Scientist: The target is the quinol monooxygenase YgiN from Actinomycetes: MRPVTVVLLLRARPGSEDRLRTALEGMIEPSLDEPGCLAYQPYVDPNRPDRMAVYEEWRDEEALREHWRTPYFRHVAAVLPGILAEPMVLRRLVPADEGG

The starting nanobody, numbered sequentially along its chain, is: EVQLVESGGGVVQPGGSLRLSCAASGFTLSLYQMSWVRQAPGKGPEWVSSIYPTDDIKYYADSVKGRFTISRDNSKNTLYLQMNSLRPEDTALYYCAREFDPSTARPNKSSQGTLVTVSS

Colleague: All structures and binding effects here are computed from modelled interfaces rather than measured.

Scientist: What does S50G do? The binder's S50 only grazes target P87.

Colleague: Predicted affinity decreases. Glycine makes no lasting contact, binder Y52 loses its packing against target L90, and binder P102 loses target P87. The serine may help position its neighbors.

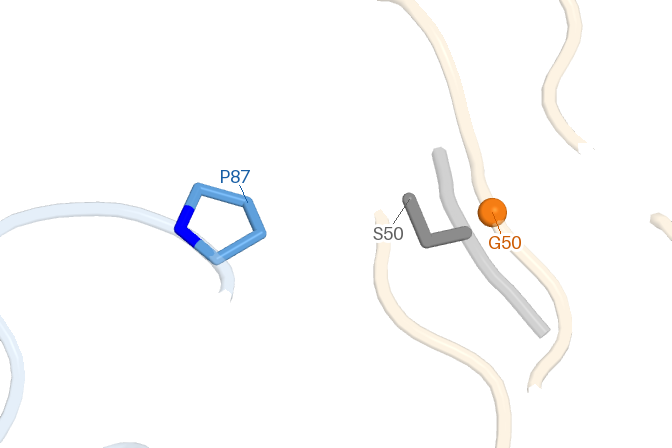
Binder mutation S50G beside target P87, with the old side chain gray, the new one orange and the target blue. The close-ups each come from a single predicted structure, whose polar contacts are dashed; the discussion ignores those that don't recur across predictions.

Scientist: What about Y52F+N108D? Binder Y52 hydrogen-bonds to the target's M88 backbone and rests against M88 and L90, while binder N108 has no stable partner.

Colleague: The pair gives a predicted loss. F52 touches target W68, F73, M88 and L90 but cannot make the hydrogen bond. D108 stays unengaged, and binder P102 loses target E86. The missing hydroxyl is a plausible cause, though neither mutation is isolated.

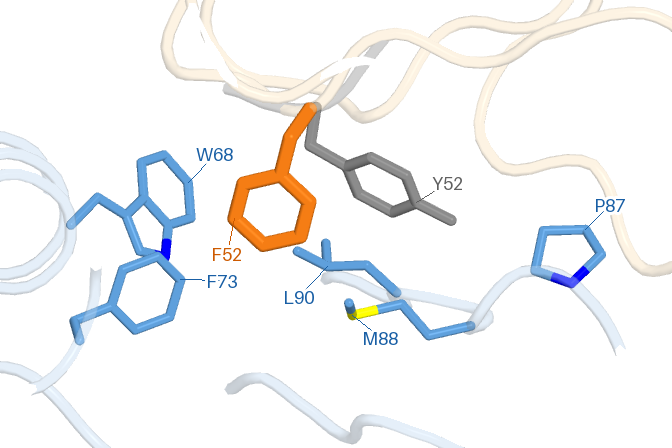
Y52F among target W68, F73, P87, M88 and L90.

Scientist: And Y52G, removing the side chain that meets target M88 and L90?

Colleague: That is a large predicted loss, and no reliable binding pose emerges. Presumably the interface depends on the ring, its hydroxyl or both.

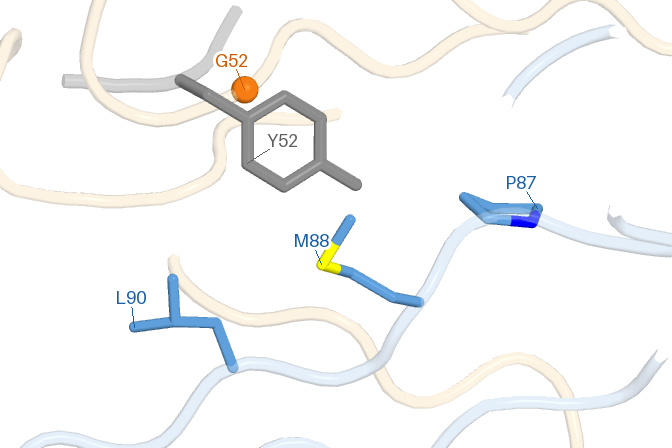
Y52G with target P87, M88 and L90.

Scientist: Y52V puts a small, branched hydrophobic group at the same site. How does it fare?

Colleague: Predicted affinity falls sharply, again without a trustworthy pose. Valine is probably too short to replace the ring, and its side chain cannot hydrogen-bond.

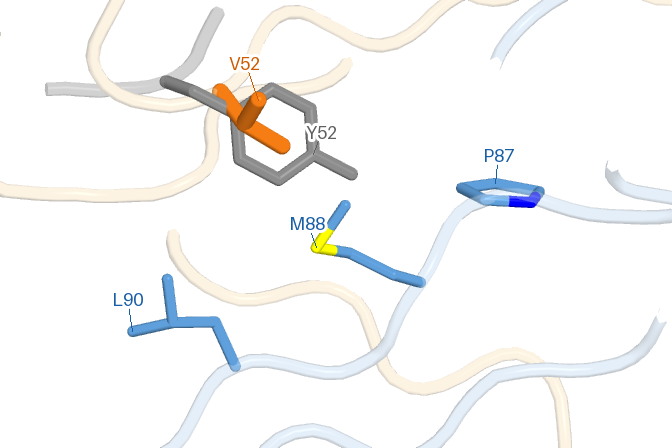
Y52V with target P87, M88 and L90.

Scientist: What happens with T54W+Y59E? Binder T54 lies against target W68, and binder Y59 touches target P81 and hydrogen-bonds to the A77 backbone.

Colleague: There is a large predicted loss. This mutant cannot be placed with confidence, so contacts cannot explain it. Tryptophan might crowd the helix, or glutamate might suit a nonpolar patch poorly.

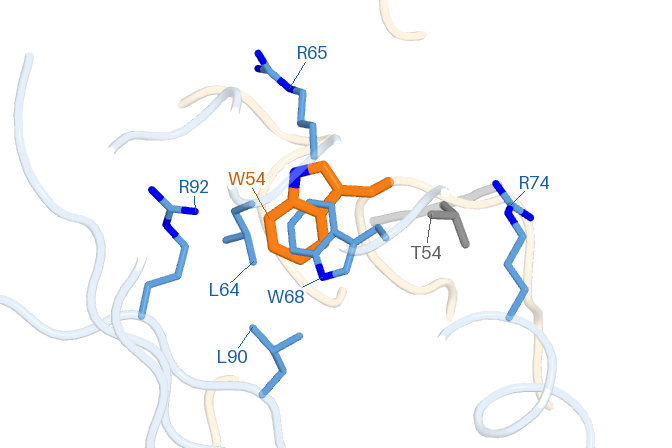
T54W laid onto the earlier design's pose, near target L64, R65, W68, R74, L90 and R92.

Scientist: How about Y59M+E99D? It replaces that same tyrosine, along with binder E99, which touches target L90 and R91 and hydrogen-bonds to the R92 backbone.

Colleague: Predicted affinity increases, and this becomes the working design. M59 gives up the hydrogen bond and nestles against target P81, L84 and P87, a nonpolar patch that should suit flexible methionine. D99 lies against target R91 and forms a backbone hydrogen bond with it. Binder F100 now reaches target P87, and binder D62 forms a salt bridge with target R13. However, binder K65 brings a like charge near R13, and binder L31 loses target R92. Neither mutation can take the credit alone.

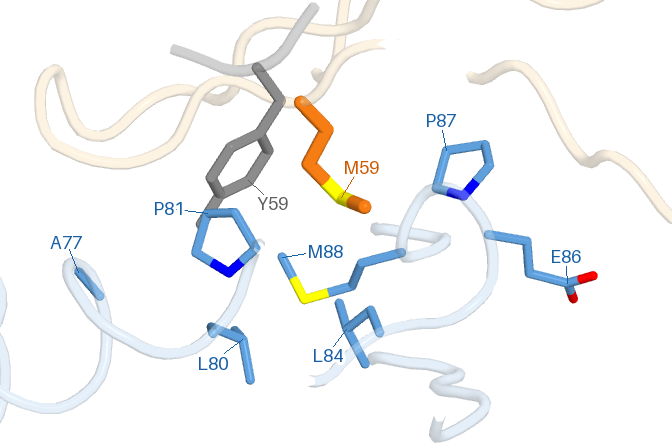
Y59M with target residues including A77, P81, L84 and P87.

Scientist: On that background, what does Y52M do? Y52 still bonds to the target's M88 backbone and touches M88 and L90.

Colleague: It brings a large predicted loss. Methionine keeps both packing partners but lacks the hydrogen bond. Binder M59 loses target P81, the D62 salt bridge disappears, and binder P102 replaces D101 against target V89. Hydrophobic contact alone seems insufficient at 52.

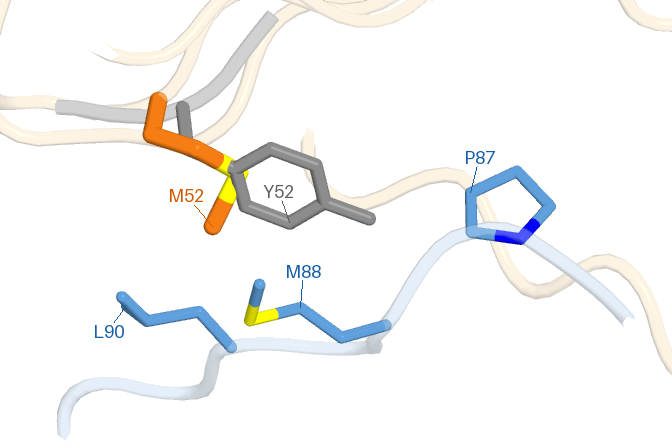
Y52M beside target P87, M88 and L90.

Scientist: And K58T+M59Y? Binder K58 only brushes target P81, while M59 covers target P81, L84 and P87.

Colleague: Predicted affinity decreases steeply. T58 has no lasting contact. Y59 regains its bond to target A77 and touches P81, but leaves L84 and P87. Binder F100 also loses P87, while binder K65 is no longer near target R13. This suggests methionine fits better here, although K58T may contribute.

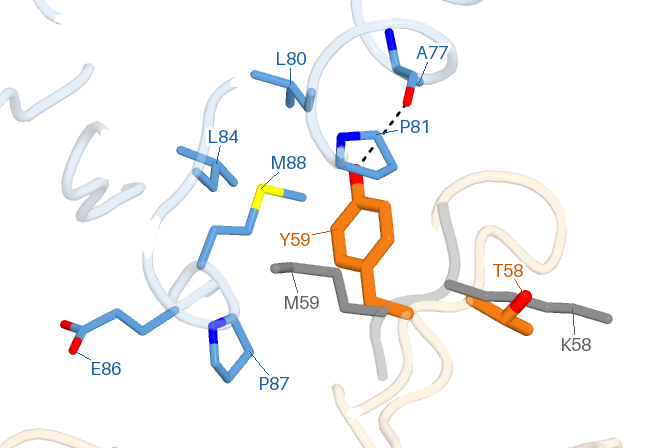
K58T+M59Y with target residues including A77, P81, L84 and P87.

Scientist: What about Y32G+Q33K? Binder Y32 has no steady partner in the working design, and binder Q33 hydrogen-bonds to the target backbone at M88 and L90.

Colleague: The result is a large predicted loss. G32 is unengaged, and K33 keeps only the M88 bond. Binder D99 and F100 lose target R91 and P87, respectively. Glutamine's amide both donates and accepts hydrogen bonds, whereas lysine's amine only donates, which may explain the missing bond. Glycine could also loosen the loop.

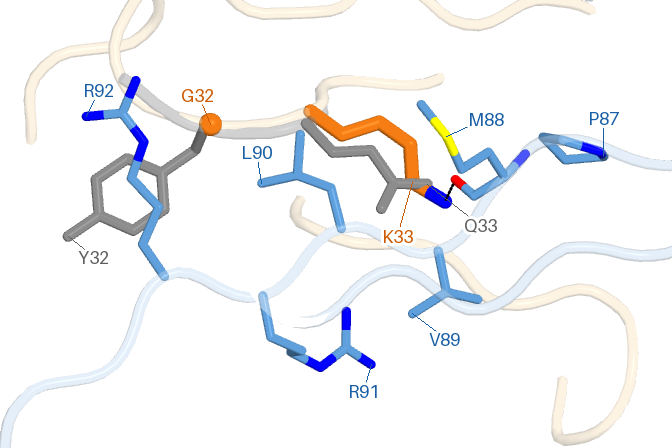
Y32G+Q33K along target P87 through R92.

Scientist: How does Y52F+A105G compare? It changes the tyrosine facing target M88 and L90, plus a binder alanine with no stable contact.

Colleague: Predicted affinity drops greatly. F52 retains only packing with target M88, and G105 remains unengaged. A105G could matter, but both phenylalanine mutants are consistent with a need for the hydroxyl.

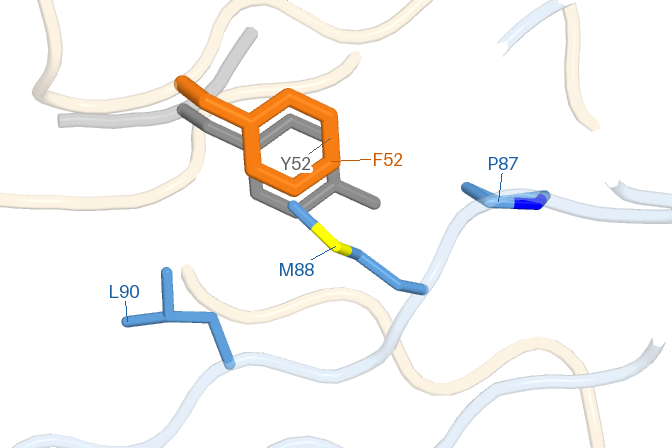
Y52F beside target P87, M88 and L90.

Scientist: D99R reverses the charge of the binder residue that touches target R91 and shares a backbone hydrogen bond with it. What follows?

Colleague: A large predicted loss. Both interactions vanish, leaving two positive side chains close together, and binder D101 loses target V89. Repulsion is the likely reason, perhaps with added bulk.

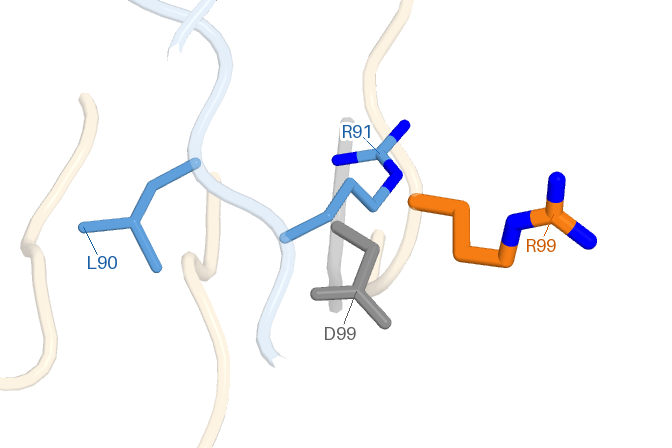
D99R near target L90 and R91.

Scientist: And F100H, where the binder's phenylalanine leans on target P87?

Colleague: Predicted affinity decreases. Histidine leaves P87 and only skims target R91. The more polar ring is probably a poorer match for proline's hydrocarbon surface.

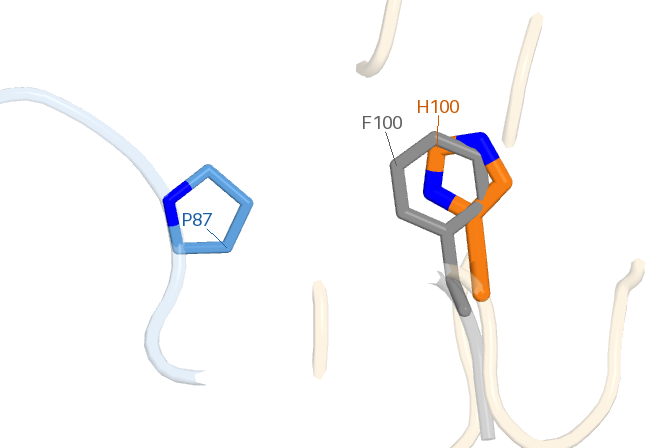
F100H with target P87.

Scientist: Binder D56 forms a salt bridge with target R74. What does D56Y do?

Colleague: Predicted affinity is essentially unchanged, so the working design keeps D56. Tyrosine hydrogen-bonds to R74 and lies against it, which may compensate for the salt bridge.

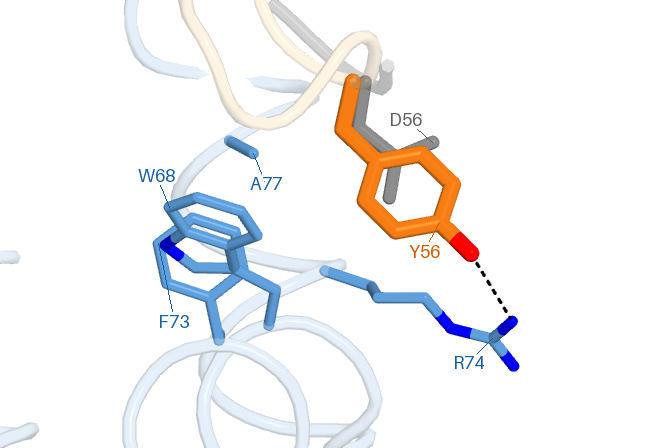
D56Y among target W68, F73, R74 and A77.

Scientist: What about Q33L, replacing the amide that bonds to the target's M88 and L90 backbone?

Colleague: The predicted loss is large. Leucine makes only glancing contact with target M88, V89 and L90, and binder D99 loses its packing against target R91. As a single mutation, this points more directly to the value of those two hydrogen bonds.

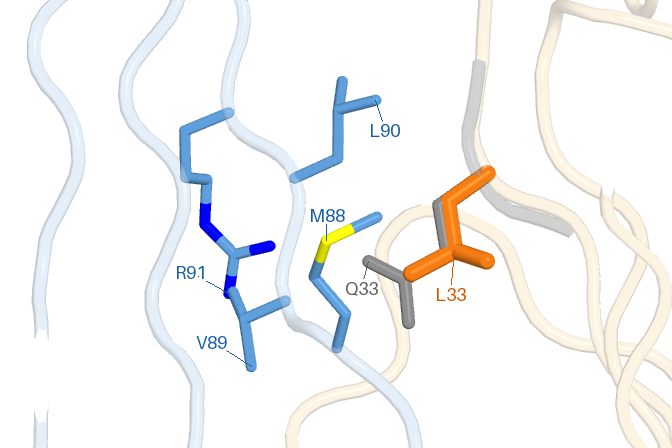
Q33L along target M88, V89, L90 and R91.

Scientist: And D56Q, a neutral amide in place of the aspartate paired with target R74?

Colleague: It gives a predicted gain and joins the working design. Q56 trades the salt bridge for a hydrogen bond to the target's W68 backbone and packing against F73. Its extra length over aspartate probably lets the amide reach the helix backbone.

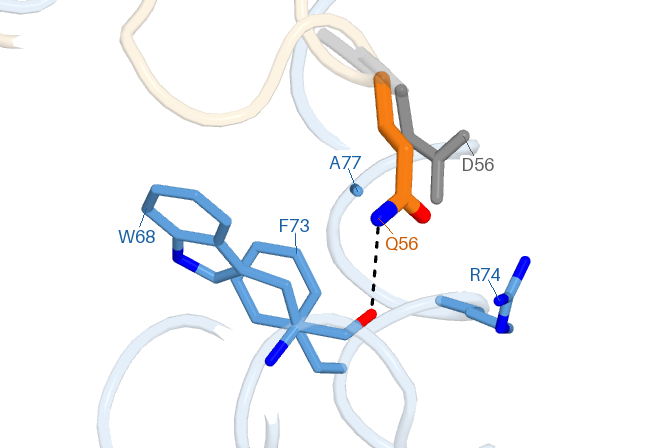
D56Q among target W68, F73, R74 and A77.

Scientist: Y52W puts a larger ring where tyrosine bonds to target M88 and touches L90. How does that fare?

Colleague: Predicted affinity decreases sharply. W52 touches target F73 and M88 but loses L90 and the hydrogen bond. Binder Q33 loses its bond to target L90, and binder D99 and F100 lose their packing. New contacts appear, including a salt bridge from binder D101 to target R91, but apparently cannot compensate. The bulky indole probably disturbs the surrounding fit.

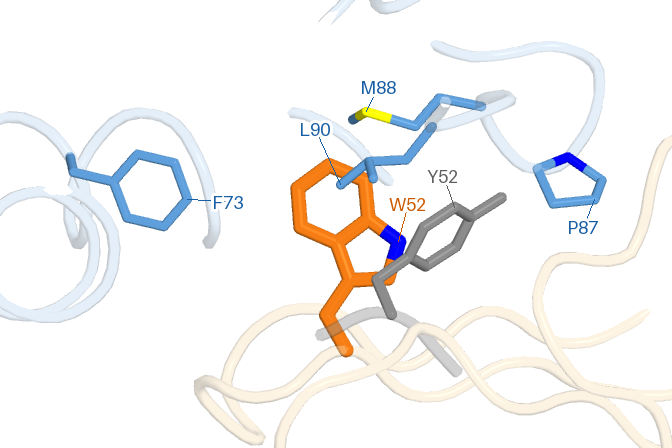
Y52W with target F73, P87, M88 and L90.

Scientist: Which design is best overall?

Colleague: It carries D56Q+Y59M+E99D, with a large predicted gain over the start and a confidently modelled interface: EVQLVESGGGVVQPGGSLRLSCAASGFTLSLYQMSWVRQAPGKGPEWVSSIYPTDQIKMYADSVKGRFTISRDNSKNTLYLQMNSLRPEDTALYYCARDFDPSTARPNKSSQGTLVTVSS

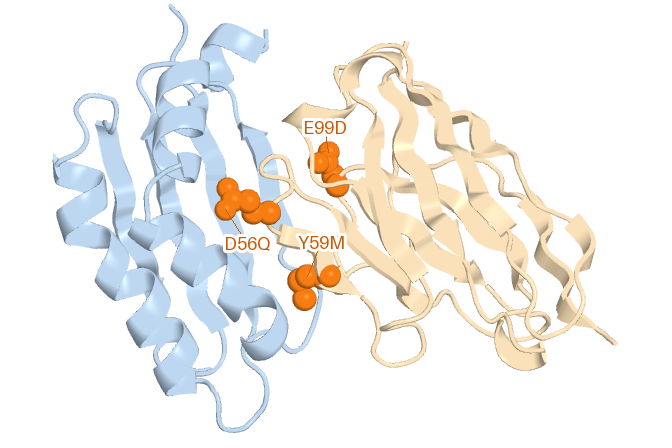
The whole final complex, with the target pale blue, the binder pale orange and the side chains changed by D56Q+Y59M+E99D as orange spheres.

Scientist: So what does this target want from a binder?

Colleague: The predictions favor hydrogen bonds to the target backbone at M88 and L90, supplied by glutamine at binder position 33 and tyrosine at 52. Around these, they favor nonpolar cover, with binder M59 against target P81, L84 and P87, and binder F100 against P87. Aspartate at 99 appears to suit target R91, though its predicted gain comes jointly with M59. At binder position 56, glutamine reaching target W68 and F73 is preferred to aspartate or tyrosine engaging R74.

They argue against replacing binder Y52, even with another aromatic, giving up the amide at 33, placing a positive charge at 99, or putting a more polar ring at 100. They also caution against trimming binder S50 to glycine, since even a residue with little direct contact may support those around it.